Biochemist: The starting design is a nanobody against 3-deoxy-D-manno-octulosonic acid kinase from Alteromonadaceae.

Target: MALIEQKISAQQNLFATAEFIGQVTPGWFDVNFWQQQQAITGQAKGRGAAIFIQHQQHQWVLRHYRRGGLVGKFIRDAFWFTGQNRTRVARELNLLAQMREWHLPCPSPVAGRVIQSGLLYRNDILIERIADATDVHDILCKRALTDDQWQSIGRTIRRFHDKQVYHHDLNIHNILLDASDEVWLIDFDKCDIRIGERWKQDNLARLHRSLQKELGKKLGYHFSQSDWLALISGYQP

Nanobody: QVQLVESGGGLVQAEGSLRLSCLVSGDISDYYYLGWYRQAPGKQREFVARIEGDGFISYADSVRGRFTISKDNSKKTLYLQMGSLQPEDTAVYYCRLTNNHAYWGQGTQVTVSS

The two are predicted to dock like this:
């Protein structure tokens, strides 16, 4: 699955898969465009919240890339331009396309937009929304998962690691369980294909810390040491 | 696009046995979830059994101990051995394979007479 580039102007460039390149317009990246069509079906909470879109038979997520930290206080959504293929959106879409070719359970890429201003750029991404899926964090606020479900999470992370997919921010909010009890990973911003093995343990350690952090914050969070052992047993069969 | 073809359904008396087969047009090692689902008239489709890519097997509680799921990679076939069949097992049985997409077969009718 290859991404196809369409130049709109000197300052605006679009990317899309072959399926969507003949349809994509700059308007797809404007929240107001979708709102006027009553196509917005929800939004994610948090800073830089993504919106959920129903377009024909498709369910999508539209997300604007934002900066964090001290730089984000001055420049909330602009990045140094060093080439179209080096933009956050191009890198995320290309990684998603590769992971889909490997049959990994991740969102399908749809489209992206880069807007340049001088030496800076802003960008947006449009990707598949995983239908009828809930992040595991929200589940754990309400009930425990079974050992089988934890083991399935571990096996899924291993499938990504076996393809050398580094996840920049592997945490409990980026793991989804769908209505068929099948596991998905999301949020591949700043992720890449990475040689080596040591970072794989760092990914698992980050996930473990995210679970421990939530357990410390919430009375009745449904996570225990035996759950972590079940996840590890699925990862290392 | 992969094609899934179920076979082996039919009419059987209670306490009988059937073996369902799902022939896959592609390599079944490309899939992380290989499973059977069923749908009785007027009901929603429900999970029956699943193999994951590493060989881990799960069953619905209603069939555990009576049904056995298996696969043969060289024959590109997923199986469901159904024993001790009851009228409540009457349904259309569907093969499903999933990686980053879910693929369904057309279904095969199983009817268990009392």
């Amino acid at each position: 699955m290859a991404l196809i580039e369409q130049k709109i102007s000197a300052q605006q460039n679009l990317f899309a898969t072959a399926e969507f390149i003949g349809q994509v317009t700059p308007g797809w990246f404007d929240v107001n465009f979708w709102q006027q069509q009553q196509a917005i079906t929800g939004q994610a909470k948090g800073r830089g919240a993504a919106i959920f879109i129903q377009h024909q038979q498709h369910q999508w997520v539209l997300r604007h890339y934002r900066r964090g930290g001290l730089v984000g206080k001055f420049i909330r959504d602009a990045f140094w331009f060093t080439g179209q293929n080096r933009t956050r959106v191009a890198r995320e879409l290309n990684l998603l396309a590769q992971m889909r070719e490997w049959h990994l359970p991740c969102p399908s890429p749809v489209a992206g937009r880069v807007i340049q201003s001088g030496l800076l750029y802003r960008n947006d991404i449009l990707i598949e929304r995983i239908a009828d899926a809930t992040d595991v964090h929200d589940i754990l606020c309400k009930r425990a998962l079974t050992d089988d479900q934890w083991q399935s999470i571990g096996r899924t992370i291993r499938r990504f690691h076996d393809k050398q997919v580094y996840h920049h921010d592997l945490n409990i909010h980026n793991i989804l369980l769908d209505a068929s009890d099948e596991v998905w990973l999301i949020d591949f911003d700043k992720c890449d294909i990475r040689i080596g093995e040591r970072w794989k343990q760092d990914n698992l350690a980050r996930l473990h810390r995210s679970l421990q952090k939530e357990l410390g914050k919430k009375l009745g969070y449904h996570f225990s040491q035996s759950d972590w052992l079940a996840l590890i047993s699925g990862y290392q069969p | 696009q992969v094609q899934l073809v179920e076979s082996g359904g039919g009419l059987v008396q209670a306490e009988g046995s059937l073996r369902l087969s799902c022939l896959v047009s592609g390599d079944i090692s490309d899939y992380y979830y290989l499973g059977w689902y069923r749908q009785a008239p007027g009901k929603q489709r429900e999970f029956v059994a699943r193999i994951e890519g590493d060989g881990f097997i799960s069953y619905a509680d209603s069939v555990r101990g009576r049904f056995t799921i298996s696969k043969d990679n060289s024959k590109k076939t997923l199986y469901l051995q159904m024993g001790s069949l009851q009228p409540e097992d009457t349904a259309v049985y569907y093969c499903r394979l999933t990686n980053n997409h879910a693929y369904w077969g057309q279904g095969t009718q199983v009817t268990v007479s009392s």

Numbering each chain sequentially, how does it sit?

Structural biologist: In CDR1, Tyr32 rests on target His103, Leu104 and Pro105, and Tyr33 on target Glu182. CDR2 meets target Arg155 and Arg159, while CDR3 reaches target Ser180 and Glu182. All structures and binding effects here are computed, and would take experiments to confirm.

Biochemist: What about binder Asn99 to Thr with Asn100 to Trp?

Structural biologist: Both CDR3 asparagines graze target Trp184. Predicted affinity falls, and no reliable pose emerges to explain why.

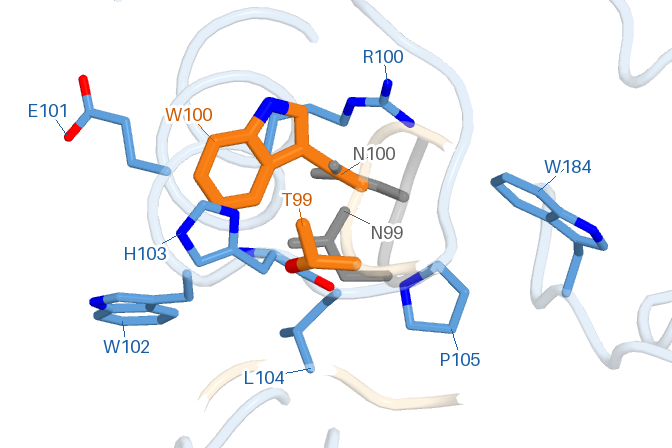
Asn99 to Thr and Asn100 to Trp overlaid on the earlier pose, with old side chains gray, new ones orange and target residues, including Arg100 and Trp184, blue. Only one of the repeated predictions is pictured each time, with dashes for its possible hydrogen bonds; the description keeps to bonds found in a majority of the models.

Biochemist: And Asp54 to Ile with Thr98 to Ile?

Structural biologist: Asp54 in CDR2 has no stable partner, while Thr98 in CDR3 hydrogen-bonds to target Glu182. This variant is probably inferior by the score. It docks differently, with Ile54 against the target's N-terminus, perhaps because the added hydrophobicity suits another patch.

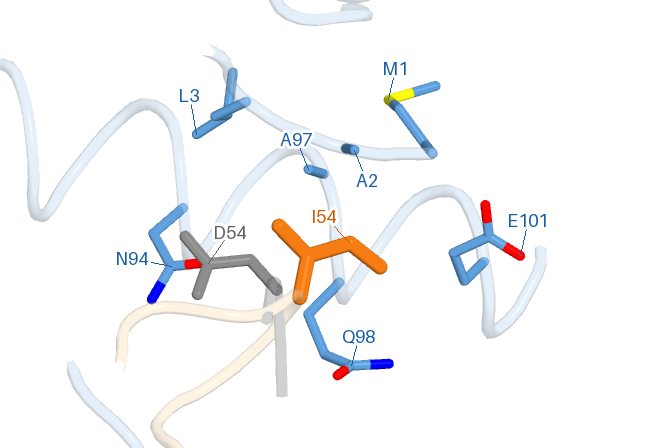
Asp54 to Ile in the variant's pose, near target Met1, Leu3 and Ala97.

Biochemist: What about Asn100 to Gly with His101 to Arg?

Structural biologist: Asn100 brushes target Arg100 and Trp184, and His101 has no lasting contact. The modelled interaction gets stronger, making this the reference, the design we build on and compare against. Gly100 makes a backbone hydrogen bond with target Ala131, while Arg101 bonds to the backbone of target Gln57 and lies against Glu128. Glycine's flexibility and arginine's reach may both contribute.

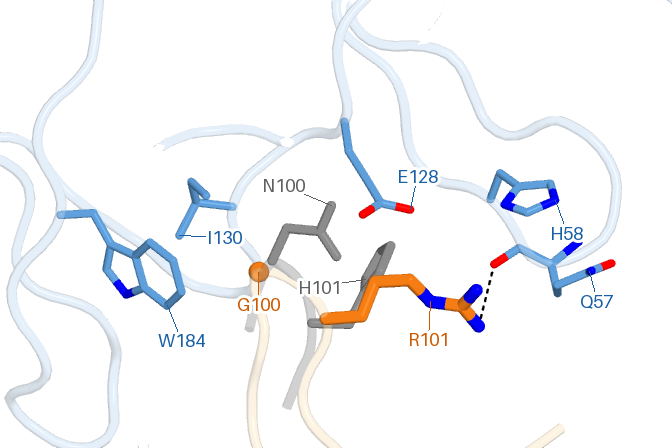
Asn100 to Gly and His101 to Arg in the variant's pose, near target Gln57 and Glu128.

Biochemist: And Asn99 to Leu?

Structural biologist: Asn99's backbone hydrogen-bonds to target Arg100. Predicted affinity falls sharply, with no dependable pose. Leucine has the same backbone atoms, so asparagine may be supporting the loop's shape.

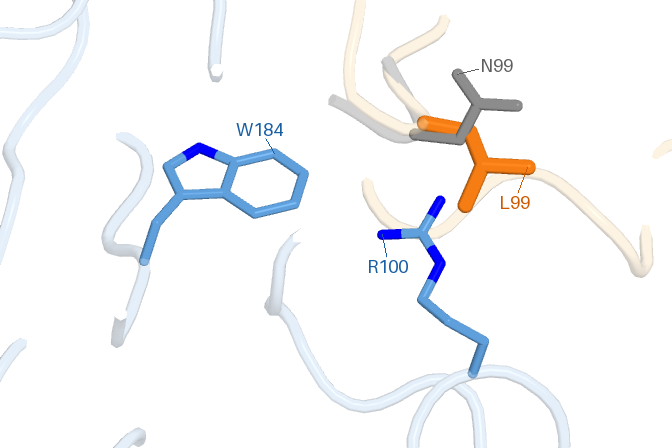
Asn99 to Leu beside target Arg100 and Trp184.

Biochemist: In CDR2, what about Arg50 to Met with Phe56 to Leu?

Structural biologist: Arg50 bonds to the backbone of target Ser180 and forms a salt bridge with Glu182; Phe56 leans on target Arg155. The variant is far inferior by the score and cannot be placed confidently. Losing the charge, the ring or both could be responsible.

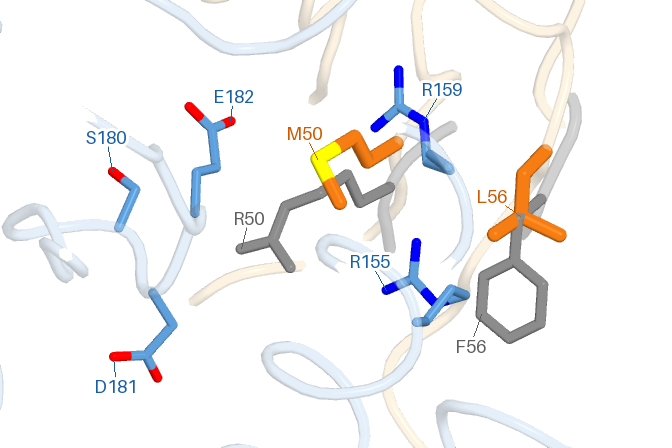
Arg50 to Met and Phe56 to Leu near target Arg155, Ser180 and Glu182.

Biochemist: And Tyr32 to Asp with Phe56 to His?

Structural biologist: Tyr32 lies among target Arg100, His103, Leu104, Pro105 and Trp184, and Phe56 against target Arg155. Predicted affinity rises, and both substitutions enter the reference. Asp32 forms a salt bridge with target Arg100, while His56 keeps a ring against Arg155 and adds a hydrogen bond. Either could explain the gain.

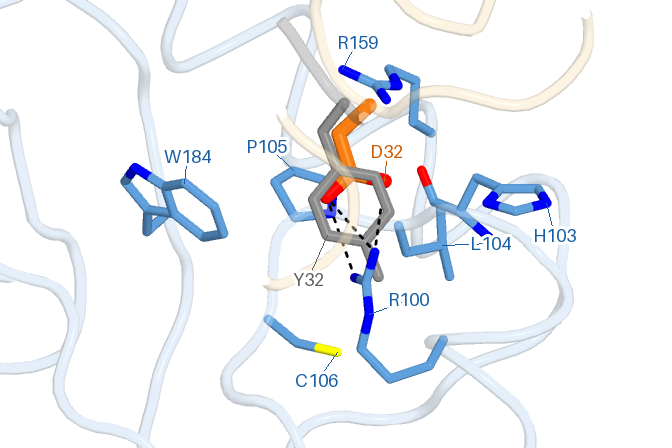
Tyr32 to Asp among target Arg100, His103 and Pro105.

Biochemist: What does Glu52 to Asp do?

Structural biologist: This CDR2 glutamate lies along target Arg155 and pairs with its charge. The modelled interaction gets much weaker. Aspartate keeps the salt bridge but loses the packing, suggesting that the extra methylene matters.

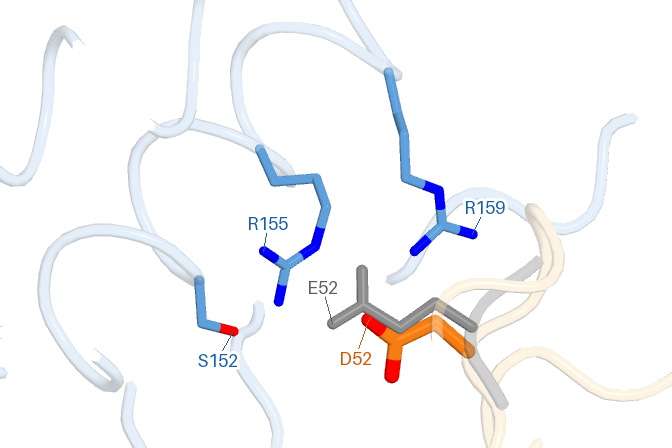
Glu52 to Asp beside target Arg155 and Arg159.

Biochemist: And Tyr33 to Leu?

Structural biologist: Tyr33 contacts target Pro105 and Glu182 and hydrogen-bonds to the Val183 backbone. Predicted affinity falls steeply, leaving no trustworthy pose. Leucine has neither the flat ring nor the hydroxyl, and this site may need both.

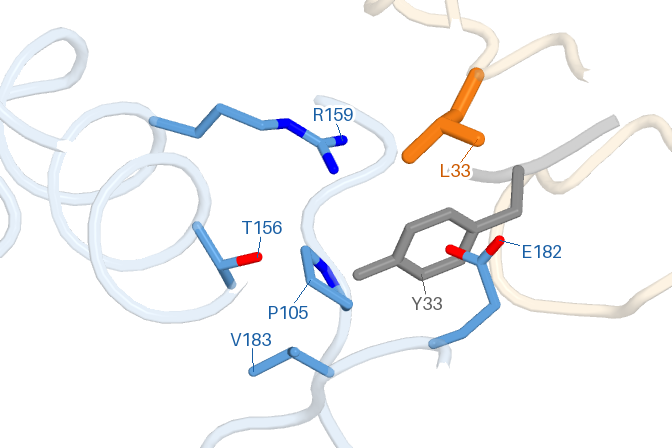
Tyr33 to Leu near target Pro105, Glu182 and Val183.

Biochemist: What about Gly100 to Arg with Arg101 to Asp?

Structural biologist: Gly100 now only skims the target, while Arg101 pairs with target Glu19 and Glu128. By the score, this is far inferior. The new arginine reaches Glu19, but Asp101 puts a negative charge beside Glu128. Repulsion is plausible, though losing glycine may also cost.

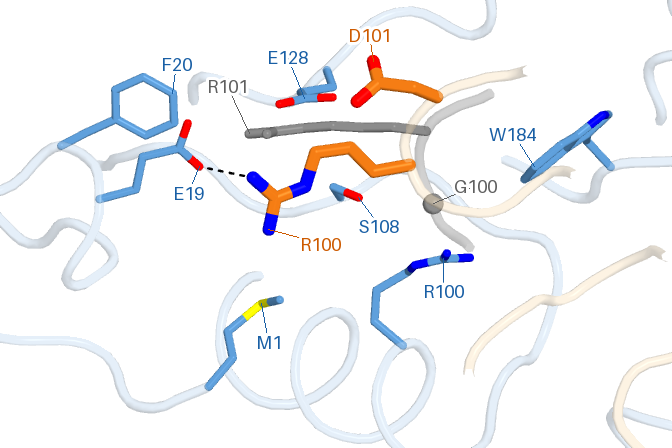
Gly100 to Arg and Arg101 to Asp near target Glu19 and Glu128.

Biochemist: And Gly53 to Asp?

Structural biologist: Gly53 in CDR2 lightly touches target Arg159. The modelled interaction becomes far weaker, with no convincing pose. Despite the nearby positive charge, this turn may lack room for a side chain or need glycine's backbone angles.

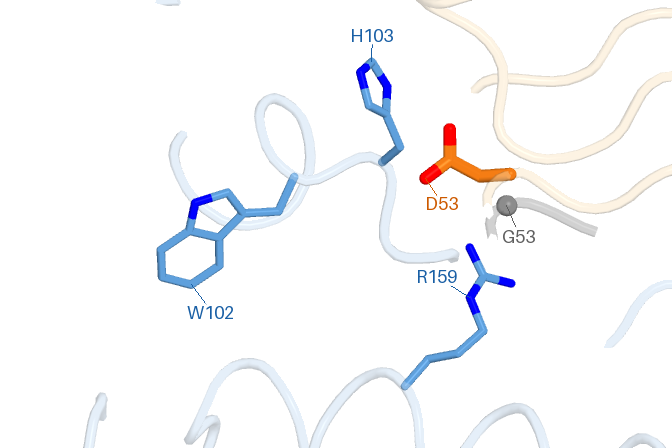
Gly53 to Asp near target His103 and Arg159.

Biochemist: How about Tyr33 to Asp with Arg50 to Lys?

Structural biologist: Both original residues touch target Glu182 and hydrogen-bond to the nearby backbone. Predicted affinity falls a long way, and the pose is uncertain. Aspartate may repel Glu182, and lysine may not reproduce arginine's bonding geometry.

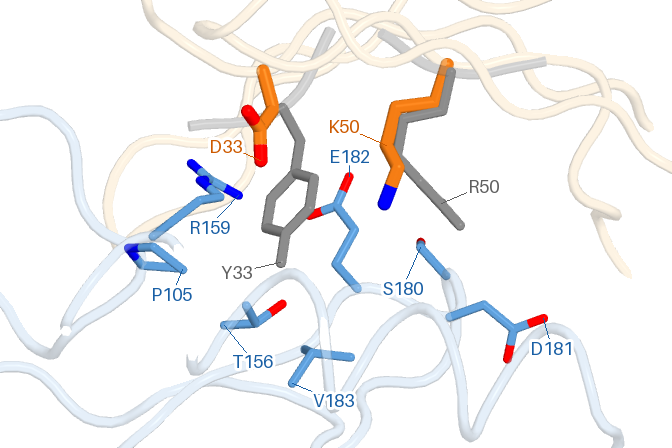
Tyr33 to Asp and Arg50 to Lys overlaid on the earlier pose, near target Ser180, Glu182 and Val183.

Biochemist: And Glu52 to Gln with His56 to Asn?

Structural biologist: Glu52 and His56 both hold target Arg155. The variant is greatly inferior by the score, without a reliable pose. Amides can hydrogen-bond, but presumably cannot replace the combination of charge and ring.

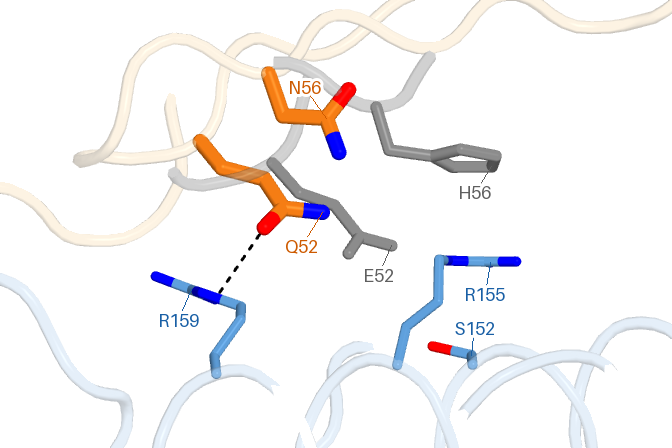
Glu52 to Gln and His56 to Asn beside target Arg155 and Arg159.

Biochemist: What about Asp32 to Leu?

Structural biologist: Asp32 pairs with target Arg100 and touches His103 and Pro105. The modelled interaction gets much stronger, so Leu32 joins the reference. It nestles against target Arg100, His103, Leu104 and Trp184, suggesting that this patch rewards nonpolar packing over a salt bridge. Elsewhere, binder Asp54 gains a salt bridge with target Arg159, and Gly100 recovers its bond to target Ala131.

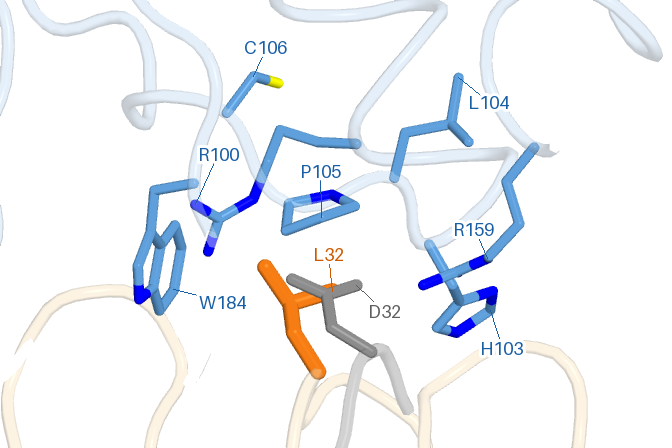
Asp32 to Leu among target Arg100, His103, Leu104 and Trp184.

Biochemist: And Ser29 to Tyr with Leu32 to Gln?

Structural biologist: Ser29 in CDR1 bonds through its backbone to target His103, and Leu32 covers the patch just described. Predicted affinity falls. Tyr29 only grazes His103, while Gln32 keeps similar packing and hydrogen-bonds to target Arg100. The lost backbone bond or the cost of burying an amide could account for it.

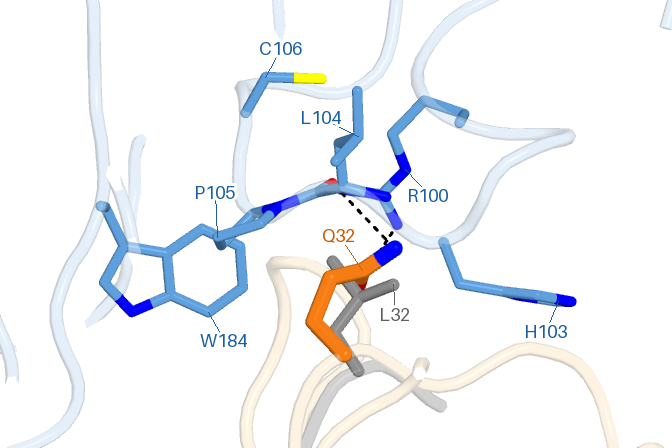
Leu32 to Gln among target Arg100, His103 and Trp184.

Biochemist: What about Leu32 to Gln with Gly100 to Ile?

Structural biologist: Leu32 sits in that same patch, and Gly100 bonds to target Ala131. The modelled interaction gets much weaker. Gln32 again bonds to target Arg100; Ile100 touches target Pro107, Glu128, Ile130 and Trp184 but lacks the Ala131 bond. A branched side chain may strain the loop, though neither substitution is isolated.

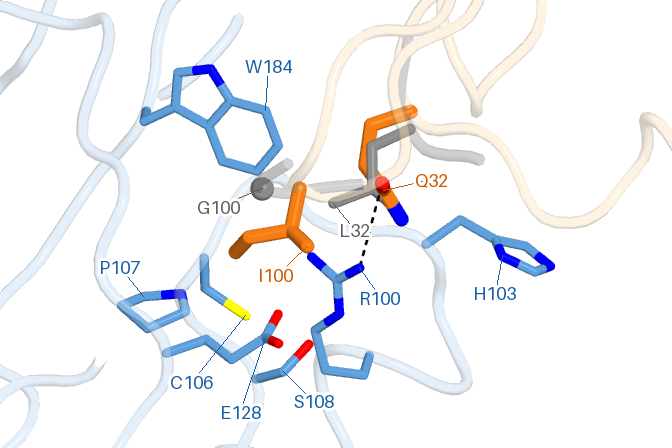
Leu32 to Gln and Gly100 to Ile near target Arg100, Pro107 and Trp184.

Biochemist: And Arg96 to Leu with Arg101 to His?

Structural biologist: In CDR3, Arg96 forms salt bridges with target Asp178 and Glu182, and Arg101 rests on target Gln57 and Glu128. The variant is inferior by the score. Both replacements make only glancing contact, probably lacking the reach and charge that suit these acidic patches.

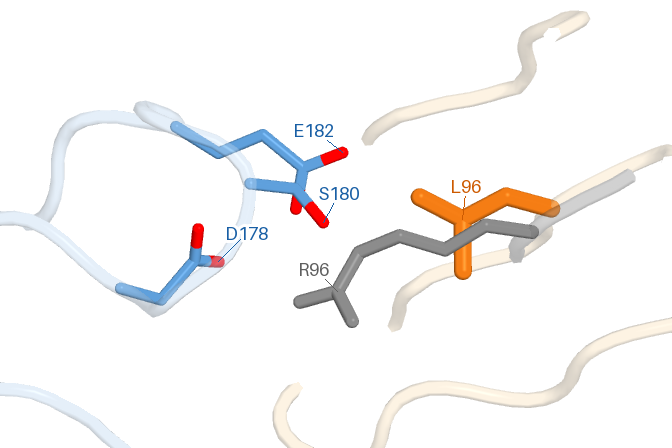
Arg96 to Leu near target Asp178, Ser180 and Glu182.

Biochemist: Which design is best overall?

Structural biologist: The one carrying Tyr32 to Leu, Phe56 to His, Asn100 to Gly and His101 to Arg. It is far superior to the start by the score, with a confidently predicted interface.

Its sequence: QVQLVESGGGLVQAEGSLRLSCLVSGDISDYLYLGWYRQAPGKQREFVARIEGDGHISYADSVRGRFTISKDNSKKTLYLQMGSLQPEDTAVYYCRLTNGRAYWGQGTQVTVSS

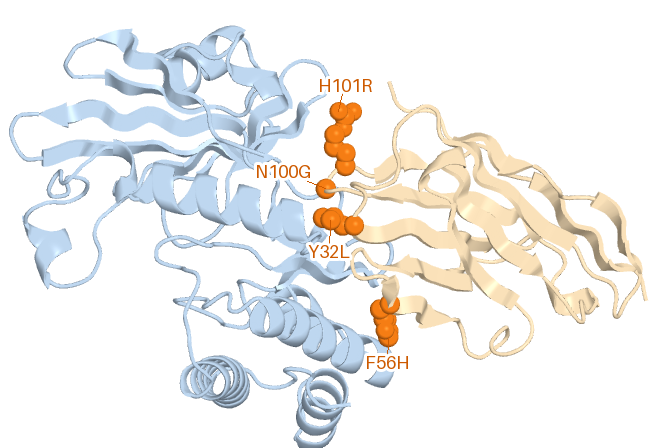
The final complex, with the target pale blue, the binder pale orange and side chains that differ from the start as orange spheres.

Biochemist: So what does this target want from a binder?

Structural biologist: The predictions favor leucine at binder position 32, against target Leu104 and Trp184, and tyrosine at 33, reaching the target backbone. Around these they favor complementary polar groups: binder Glu52, Asp54 and His56 facing target Arg155 and Arg159, binder Arg50 and Arg96 facing target Glu182, and binder Arg101 near target Glu128. Of those polar residues, only Glu52 is varied alone, so the others are less certain.

They also favor keeping binder Gly53, Asn99 and Gly100, probably for loop shape. They argue against bulk at those glycines, a shorter acid at 52, losing the tyrosine at 33, and negative charge beside the target's glutamates.